Engineer: A tryptophan on a helix stands out at this site on the target, an XRE family transcriptional regulator from the Microgenomates group. The binder is an antibody Fv, numbered sequentially along each chain.

The target sequence is: MDKKEWEVQAKKFGRKLAMLRTERKVTQEDLSWGMQVDRTYISLLERGLRNPTLKRLWQISKVLKVPLTELVKF

The starting design is: VH: QVQLVQSGAEVKKPGSSVKVSCKASGYTFTSHATHWVRQAPGQGLEWIGVIIPRIDVAAYNQKFKGRATITADKSTSTAYMELSSLRSEDTAVYYCARLLGWGGEYINLLDVWGQGTLVTVSS VL: QIQLTQSPSSLSASVGDRVTITCSASSSVEYMYWYQQKPGKAPKAWIYKTSNLASGVPSRFSGSGSGTDYTLTISSLQPEDFATYYCQQGKNGVITFGGGTKVEIK

Predicted complex (target, then binder):
């Protein structure tokens, strides 16, 4: 996978995350407190500028109450 | 007027539990996180954790993980903090505080505080 | 967790003196927050985002700093400024407070 191909996928994930979060009326600040991360991390992740670990994906699924399988369908 | 009103003082024996309530009024409870902070006599402020009522998610200071449980009842605009396995060093005034939060900017300010609840743990 | 070290732990100064309280973080933070607490009362929001005064805070108070080093300054100490002042940060969803600085008027 070249660098540009991954950048496309990271942005797709970021948009999926923003969609799931806003559908649940969760602010970036809410998510950051629930995950105990900086909101800057959430903002960068939704812009496709971070690669989340599996642990981070698990945290997101718990806070948003979204199955991990749904979260990774982007 | 924005305010947080806490339950009254409690005297507890070591090994028991206490649950402190914090009723919000004058604002939309679900739009703000509610934090819990304690202060032992003559000592500084210590953060316990936070509840985000909109999504019913709590996060904790690692020191209190396993002993503290923070919850919220959206229908009564009330936050709760329960501390179990009490020890004498848990004697403190327990405060709830509203996080000043709104879109567009990060503001980690606890702008409105409850009056405090003294919890005394003695044998 | 980011530890905040306040200095001094207490001070005594005369009315009209310039007072400076420092808060040093164990690692870099974006902003510092300050609270005033008088005996028997809950803390009050005092300074937010390093340098902004909360509502009703007299203009003799100021805040500054960046990275790990932050200050609260009272340009001309008044009798009503007797209180304990705490710094606070919230990076990574974890709040920590400084140990407090008790200000006494001579």
């Amino acid at each position: 996978m070249d660098k540009k191909e991954w950048e496309v996928q990271a942005k797709k994930f970021g948009r999926k995350l923003a969609m799931l979060r806003t559908e649940r009326k969760v602010t970036q600040e809410d998510l950051s407190w629930g995950m105990q991360v900086d909101r800057t991390y959430i903002s960068l992740l939704e812009r496709g500028l971070r690669n989340p670990t599996l642990k981070r994906l698990w945290q997101i699924s718990k806070v948003l109450k979204v199955p991990l399988t749904e979260l990774v369908k982007f | 007027q924005v305010q947080l009103v806490q339950s009254g003082a409690e005297v507890k024996k070591p090994g028991s539990s206490v649950k402190v309530s914090c009723k919000a009024s004058g604002y939309t409870f679900t739009s703000h996180a509610t934090h819990w902070v304690r202060q032992a006599p003559g000592q500084g402020l210590e953060w316990i954790g936070v509840i985000i009522p909109r999504i019913d998610v709590a996060a904790y200071n690692q020191k209190f993980k396993g002993r503290a449980t923070i919850t919220a009842d959206k229908s009564t605009s009330t936050a709760y903090m329960e501390l179990s396995s009490l020890r004498s060093e848990d004697t403190a005034v327990y405060y709830c505080a509203r996080l000043l939060g709104w879109g567009g900017e990060y503001i980690n300010l606890l702008d409105v505080w409850g009056q405090g609840t003294l919890v005394t743990v003695s044998s | 967790q980011i530890q905040l070290t306040q200095s001094p732990s207490s001070l005594s100064a005369s009315v009209g003196d310039r007072v400076t309280i420092t808060c040093s973080a164990s690692s870099s933070v974006e902003y510092m927050y300050w609270y005033q607490q008088k005996p028997g009362k809950a803390p009050k929001a005092w300074i937010y985002k390093t340098s902004n005064l909360a509502s009703g805070v007299p203009s003799r108070f100021s805040g500054s700093g960046s990275g790990t080093d932050y200050t609260l300054t009272i340009s001309s100490l008044q009798p009503e400024d007797f209180a304990t002042y705490y710094c606070q940060q919230g990076k990574n969803g974890v709040i920590t407070f400084g140990g407090g600085t008790k200000v006494e008027i001579k």

Analyst: The structures and outcomes here are all computed predictions, with no experiment behind them. Binder residues are called heavy or light, and all others are the target's. Each design is compared with the reference, the best so far.

Engineer: What comes of heavy valine 57 to glutamine in CDR-H2, with heavy tyrosine 106 to glycine in CDR-H3?

Analyst: The design scores level with the start, which remains the reference. Heavy Val57 rests against Val63, whereas glutamine only grazes Lys62, Val63 and Lys65. Glycine gives up the tyrosine's packing on Arg39. The contacts don't explain why these losses are tolerated.

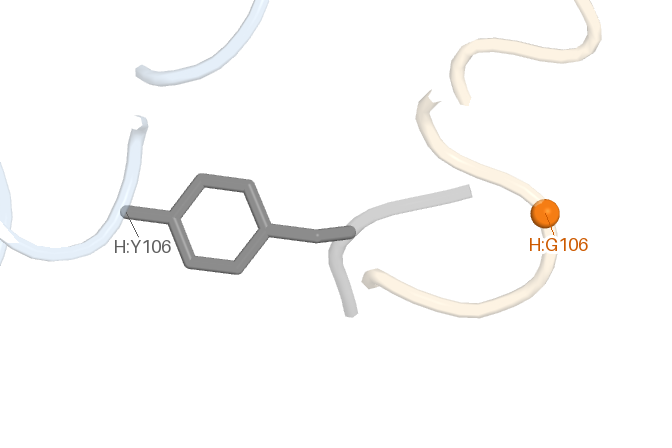
Heavy tyrosine 106 to glycine is shown with the old binder laid onto the new pose, old in gray and new in orange; target residues, blue in close-ups, are too distant to draw. The close-ups each come from a single predicted structure, whose polar contacts are dashed; the text goes by what most predictions agree on, which may be fewer bonds.

Engineer: And heavy histidine 35 to valine in CDR-H1, with heavy arginine 54 to glutamine in CDR-H2?

Analyst: That scores below the reference and is dropped. Heavy His35 lies against Trp33, and heavy Arg54 touches Lys25 and hydrogen-bonds to its backbone. The new design cannot be placed reliably on the target, and neither substitution can be blamed alone.

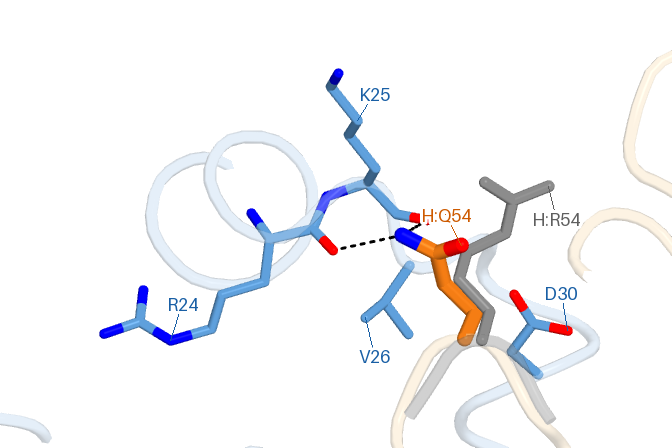
Heavy arginine 54 to glutamine is shown with target Arg24, Lys25, Val26 and Asp30.

Engineer: What about light valine 94 to threonine in CDR-L3?

Analyst: It scores about the same, so valine stays. The two side chains are similar in shape, and both merely brush Trp33 and Gln36.

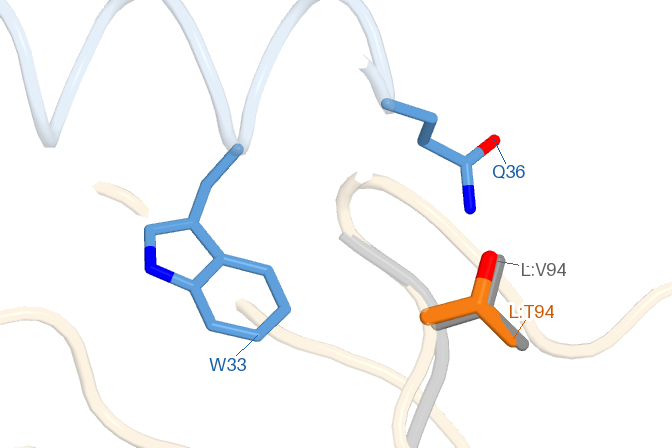
Light valine 94 to threonine appears beside target Trp33 and Gln36.

Engineer: How does its neighbor fare, light glycine 93 to glutamine?

Analyst: This design scores above the reference and replaces it. Glycine offers only a backbone hydrogen bond to Gln36. Glutamine keeps that, hydrogen-bonds to Ser32, and lies against Ser32, Trp33 and Gln36. Its length and amide tip probably suit this partly polar patch.

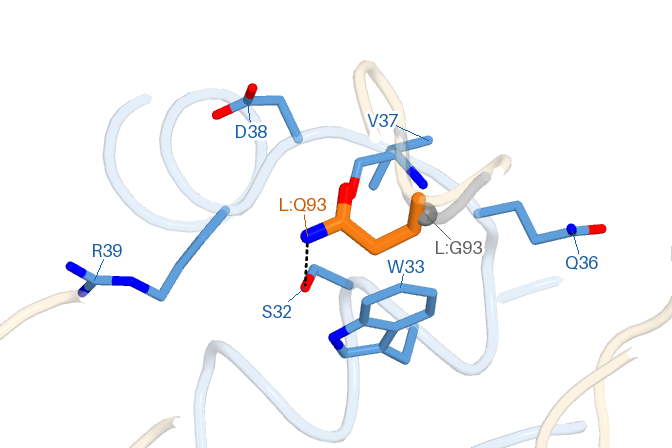
Light glycine 93 to glutamine is drawn with target Ser32, Trp33 and Gln36 through Arg39.

Engineer: What happens with heavy isoleucine 55 to glutamine and heavy aspartate 56 to asparagine, both in CDR-H2?

Analyst: They score on a par with the reference and are not kept. Like isoleucine, heavy Gln55 touches Val26 and makes a backbone hydrogen bond to Lys65, and it adds a bond to the backbone of Val63. Heavy position 56 skims Lys65 either way. Light Gln93 loses its backbone bond to Gln36, perhaps offsetting the gain.

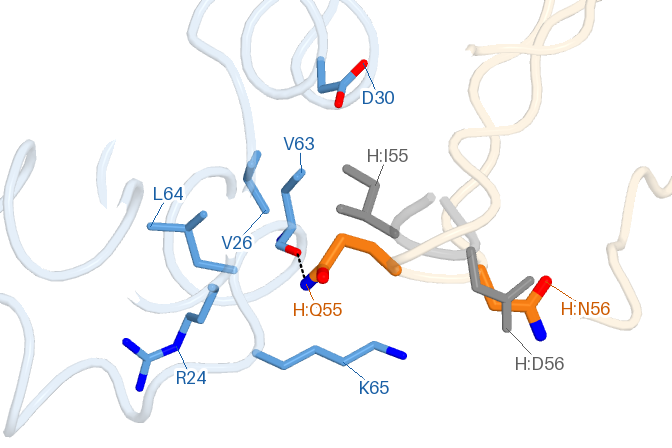
Heavy isoleucine 55 to glutamine and aspartate 56 to asparagine appear with target Val26, Asp30, Val63 and Lys65.

Engineer: And heavy alanine 33 to phenylalanine in CDR-H1, with heavy glycine 101 to arginine in CDR-H3?

Analyst: The pair scores far above the reference, and both carry forward. Alanine has no stable contact, while heavy Phe33 meets the target's Trp33. Glycine grazes Glu29, and heavy Arg101 holds no lasting contact here. Heavy Ile52 leaves Trp33, and light Gln93 loses its backbone bond to Gln36. Covering the tryptophan's broad ring is a plausible benefit, but the two substitutions' effects can't be separated.

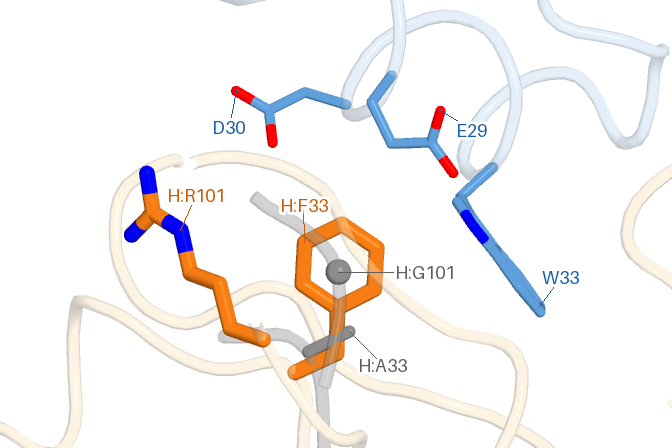
Heavy alanine 33 to phenylalanine and glycine 101 to arginine are shown with target Glu29, Asp30 and Trp33.

Engineer: What does heavy isoleucine 55 to valine do?

Analyst: It scores below the new reference, so isoleucine stays. Heavy Ile55 now reaches both Val26 and Asp30. Valine, one carbon smaller, keeps Val26 and the backbone bond to Lys65 but misses Asp30. It may fill this spot less well, even though heavy Phe33 gains contact with Asp30, heavy Ile52 returns to Trp33, and light Gln93 bonds to the Val37 backbone.

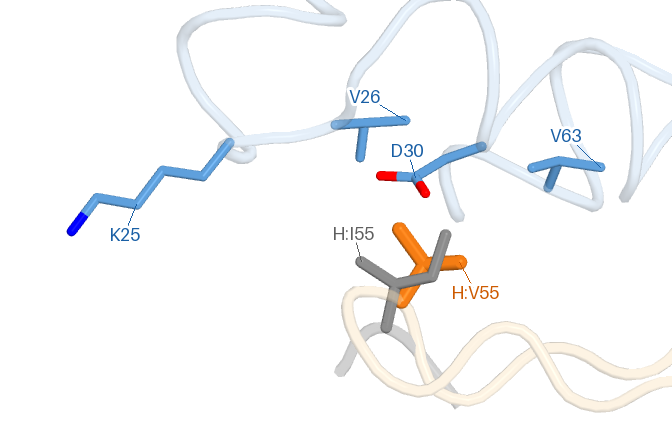
Heavy isoleucine 55 to valine appears with target Lys25, Val26, Asp30 and Val63.

Engineer: How about heavy phenylalanine 33 to isoleucine, with light valine 94 to threonine?

Analyst: The design scores about even, and the reference stands. Isoleucine also presses against Trp33, suggesting that an aromatic ring isn't essential there. Light Thr94 hydrogen-bonds to Gln36, where valine now packs. Elsewhere, heavy Ile52 regains Trp33 and light Asn92 bonds to the Asp38 backbone, while heavy Val50 loses Trp33 and heavy Ile55 loses Asp30.

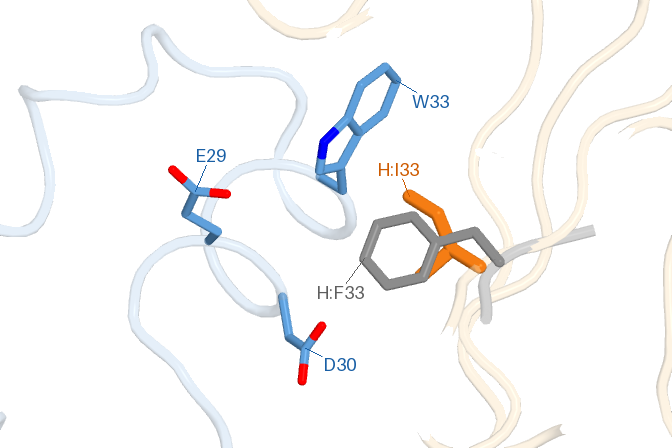
Heavy phenylalanine 33 to isoleucine is drawn with target Glu29, Asp30 and Trp33.

Engineer: What of the reversal, light glutamine 93 to glycine?

Analyst: That scores below the reference, so glutamine is retained. The Ser32 hydrogen bond disappears, along with the packing on Ser32, Trp33 and Gln36. Glycine's backbone bond to Gln36 and new contacts from light Asn92 to Val37 and Asp38 apparently don't compensate. Glutamine is thus preferred in two different backgrounds.

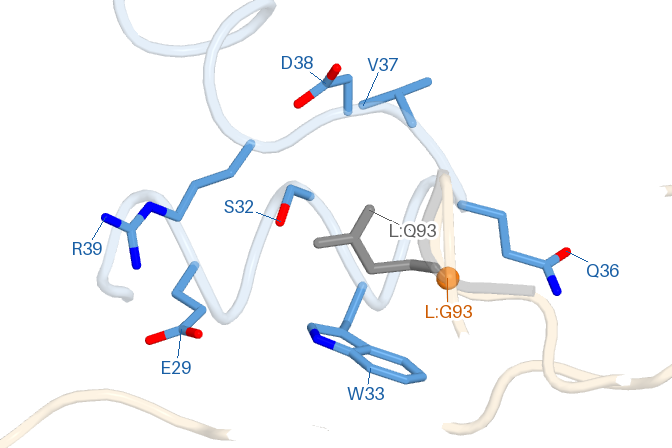
Light glutamine 93 to glycine is shown with target residues including Ser32, Trp33 and Gln36.

Engineer: And heavy arginine 54 to histidine with heavy alanine 59 to leucine, both in CDR-H2?

Analyst: This one scores far below the reference and is discarded. Heavy Arg54 bonds to the Lys25 backbone and forms a salt bridge with Asp30, while heavy Ala59 sits against Gln36. No dependable pose emerges for the new design. Histidine, shorter and mostly neutral, may fail to replace arginine, or leucine may be too bulky, but neither cause is isolated.

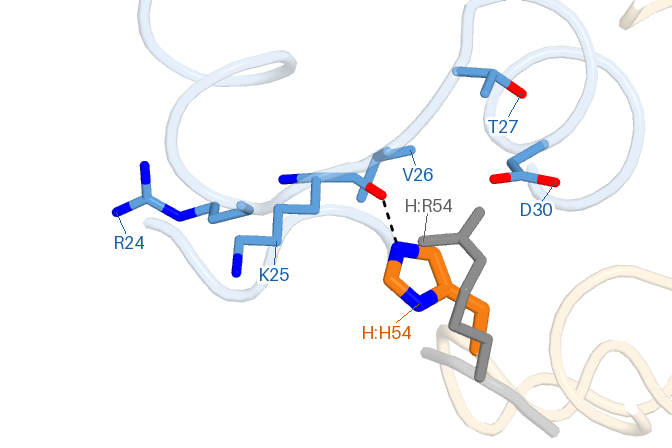
Heavy arginine 54 to histidine appears with target Arg24 through Thr27 and Asp30.

Engineer: What follows from light isoleucine 95 to leucine in CDR-L3?

Analyst: It scores much like the reference, which stays. Isoleucine packs against Trp33, whereas leucine hardly reaches it, and heavy Val50 loses that contact too. Some loosening around the tryptophan seems tolerable.

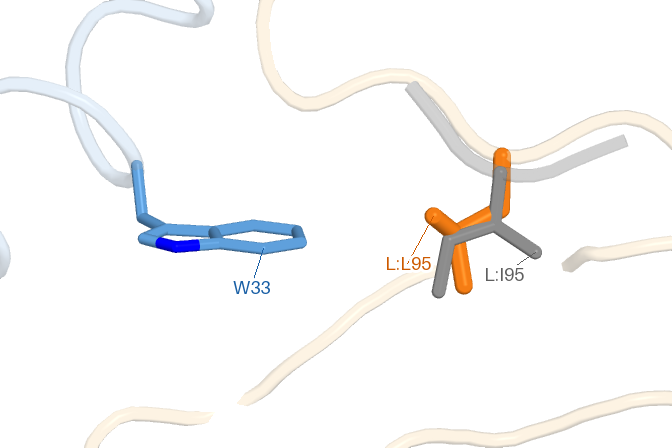
Light isoleucine 95 to leucine is drawn beside target Trp33.

Engineer: How does light valine 94 to threonine do alone on this reference?

Analyst: It scores level and isn't adopted. A hydrogen bond to Gln36 replaces valine's packing, and light Gln93 recovers its backbone bond to the same residue. Gln36 appears to accept either kind of neighbor.

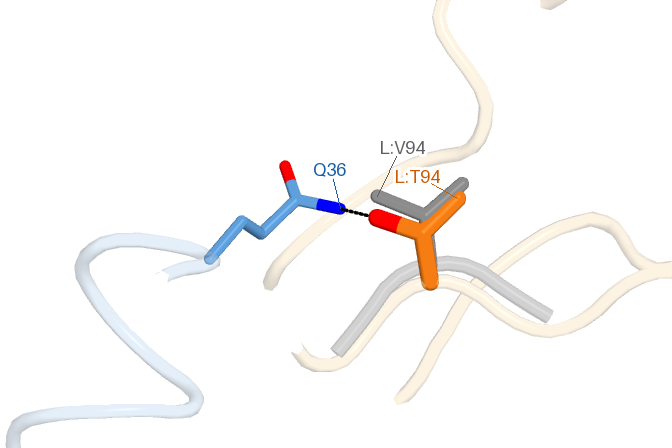
Light valine 94 to threonine is shown beside target Gln36.

Engineer: And that substitution together with heavy isoleucine 55 to glutamine?

Analyst: Together they score far below the reference, and neither is kept. Light Thr94 again bonds to Gln36. Heavy Gln55 holds Val26 and Lys65 but loses Asp30, and heavy Arg54 loses its bond to the Lys25 backbone. Heavy Phe33 gains Asp30, and heavy Ile52 gains Trp33.

Since threonine alone is neutral, suspicion falls on glutamine or the combination. Yet glutamine is tolerated in the earlier design with heavy Asn56, so context seems to matter. Losing Asp30 can't be the whole explanation, because the design with heavy Ile33 loses that contact at no net cost.

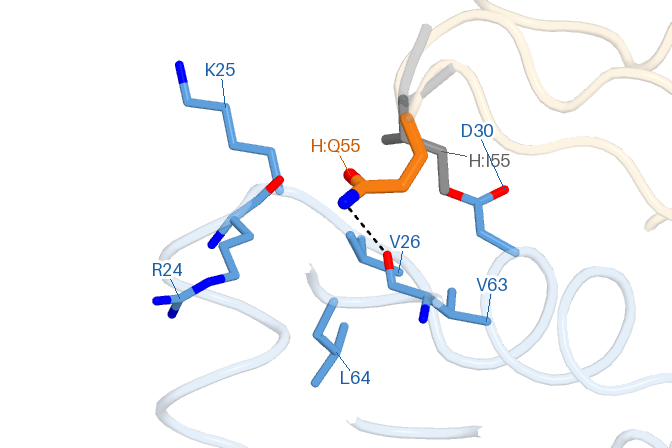
Heavy isoleucine 55 to glutamine appears with target residues including Lys25, Val26, Asp30 and Val63.

Engineer: What about heavy asparagine 108 to isoleucine in CDR-H3?

Analyst: It scores above the reference and takes its place. Asparagine only skims Trp33, while isoleucine settles against it, probably a better match for the largely nonpolar ring. Other shifts may contribute. Heavy Phe33 reaches Glu29, heavy Tyr106 moves from Glu29 to Arg39, and light Glu30 forms a salt bridge with Arg39, although light Gln93 stops packing on Gln36.

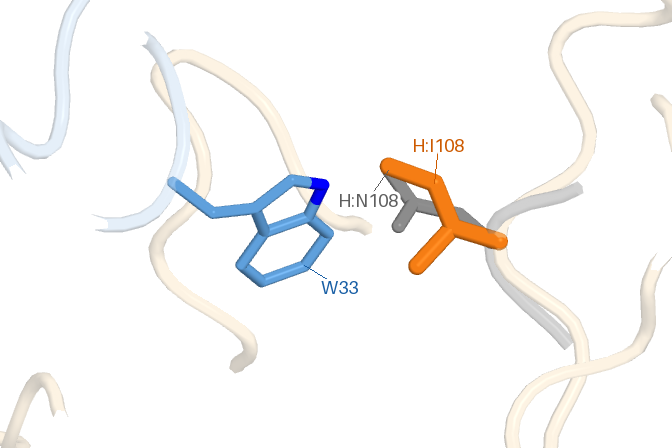
Heavy asparagine 108 to isoleucine is drawn beside target Trp33.

Engineer: How does heavy alanine 59 to tyrosine fare?

Analyst: The design scores far below the reference, so alanine remains. Both side chains touch Gln36. With tyrosine, heavy Ile55 loses its backbone bond to Lys65 and heavy Val57 leaves Val63, while heavy Leu99 gains Trp33 and light Asn92 gains Val37. The large ring may push CDR-H2 out of position.

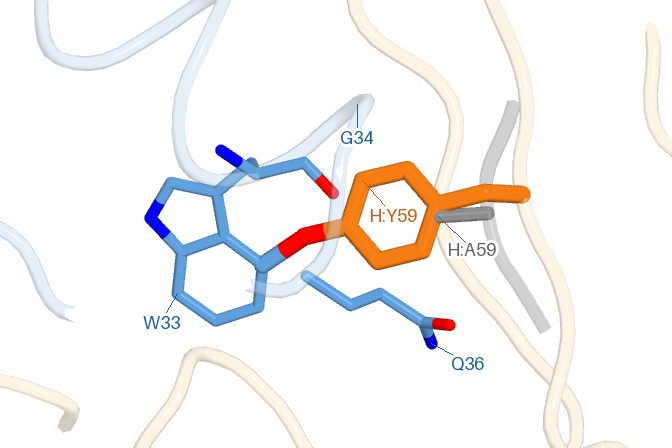
Heavy alanine 59 to tyrosine is shown with target Trp33, Gly34 and Gln36.

Engineer: Which design is best overall?

Analyst: The one combining light glycine 93 to glutamine, heavy alanine 33 to phenylalanine, heavy glycine 101 to arginine and heavy asparagine 108 to isoleucine. It scores far above the start, and its interface is predicted with confidence.

Its sequence is: VH: QVQLVQSGAEVKKPGSSVKVSCKASGYTFTSHFTHWVRQAPGQGLEWIGVIIPRIDVAAYNQKFKGRATITADKSTSTAYMELSSLRSEDTAVYYCARLLRWGGEYIILLDVWGQGTLVTVSS VL: QIQLTQSPSSLSASVGDRVTITCSASSSVEYMYWYQQKPGKAPKAWIYKTSNLASGVPSRFSGSGSGTDYTLTISSLQPEDFATYYCQQGKNQVITFGGGTKVEIK

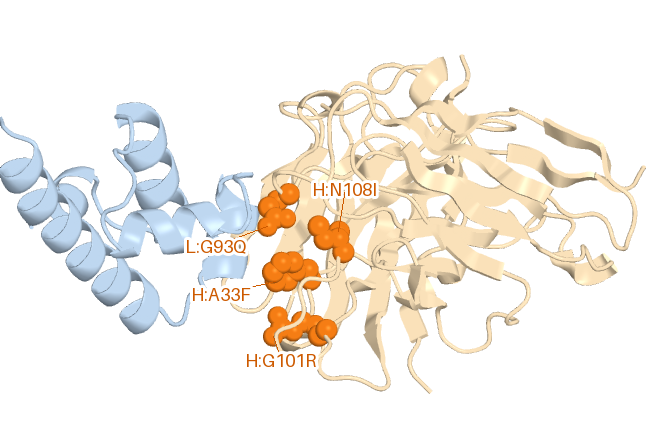
The whole final complex shows the target in pale blue and the binder in pale orange, with side chains that differ from the start as orange spheres.

Engineer: So what does this target want from a binder?

Analyst: The predictions favor a mostly hydrophobic enclosure for Trp33, with heavy Phe33 and Ile108 joining heavy His35, heavy Val50 and light Ile95. Isoleucine also seems acceptable at heavy 33. Alongside, they favor glutamine at light 93, which reaches the ring and hydrogen-bonds to Ser32.

Around that center, the best design pairs charges: heavy Arg54 with Asp30, heavy Arg101 with Glu29, and light Glu30 with Arg39, though none is tested alone. In CDR-H2, the predictions favor isoleucine at heavy 55 against Val26 and a small residue at heavy 59 against Gln36.

Conservative substitutions at light 94 and 95 change little. The predictions argue against glycine at light 93, bulk at heavy 59, and valine or, in the later background, glutamine at heavy 55. Heavy His35 and Arg54 are safest left alone, since the paired substitutions that remove them score below the reference.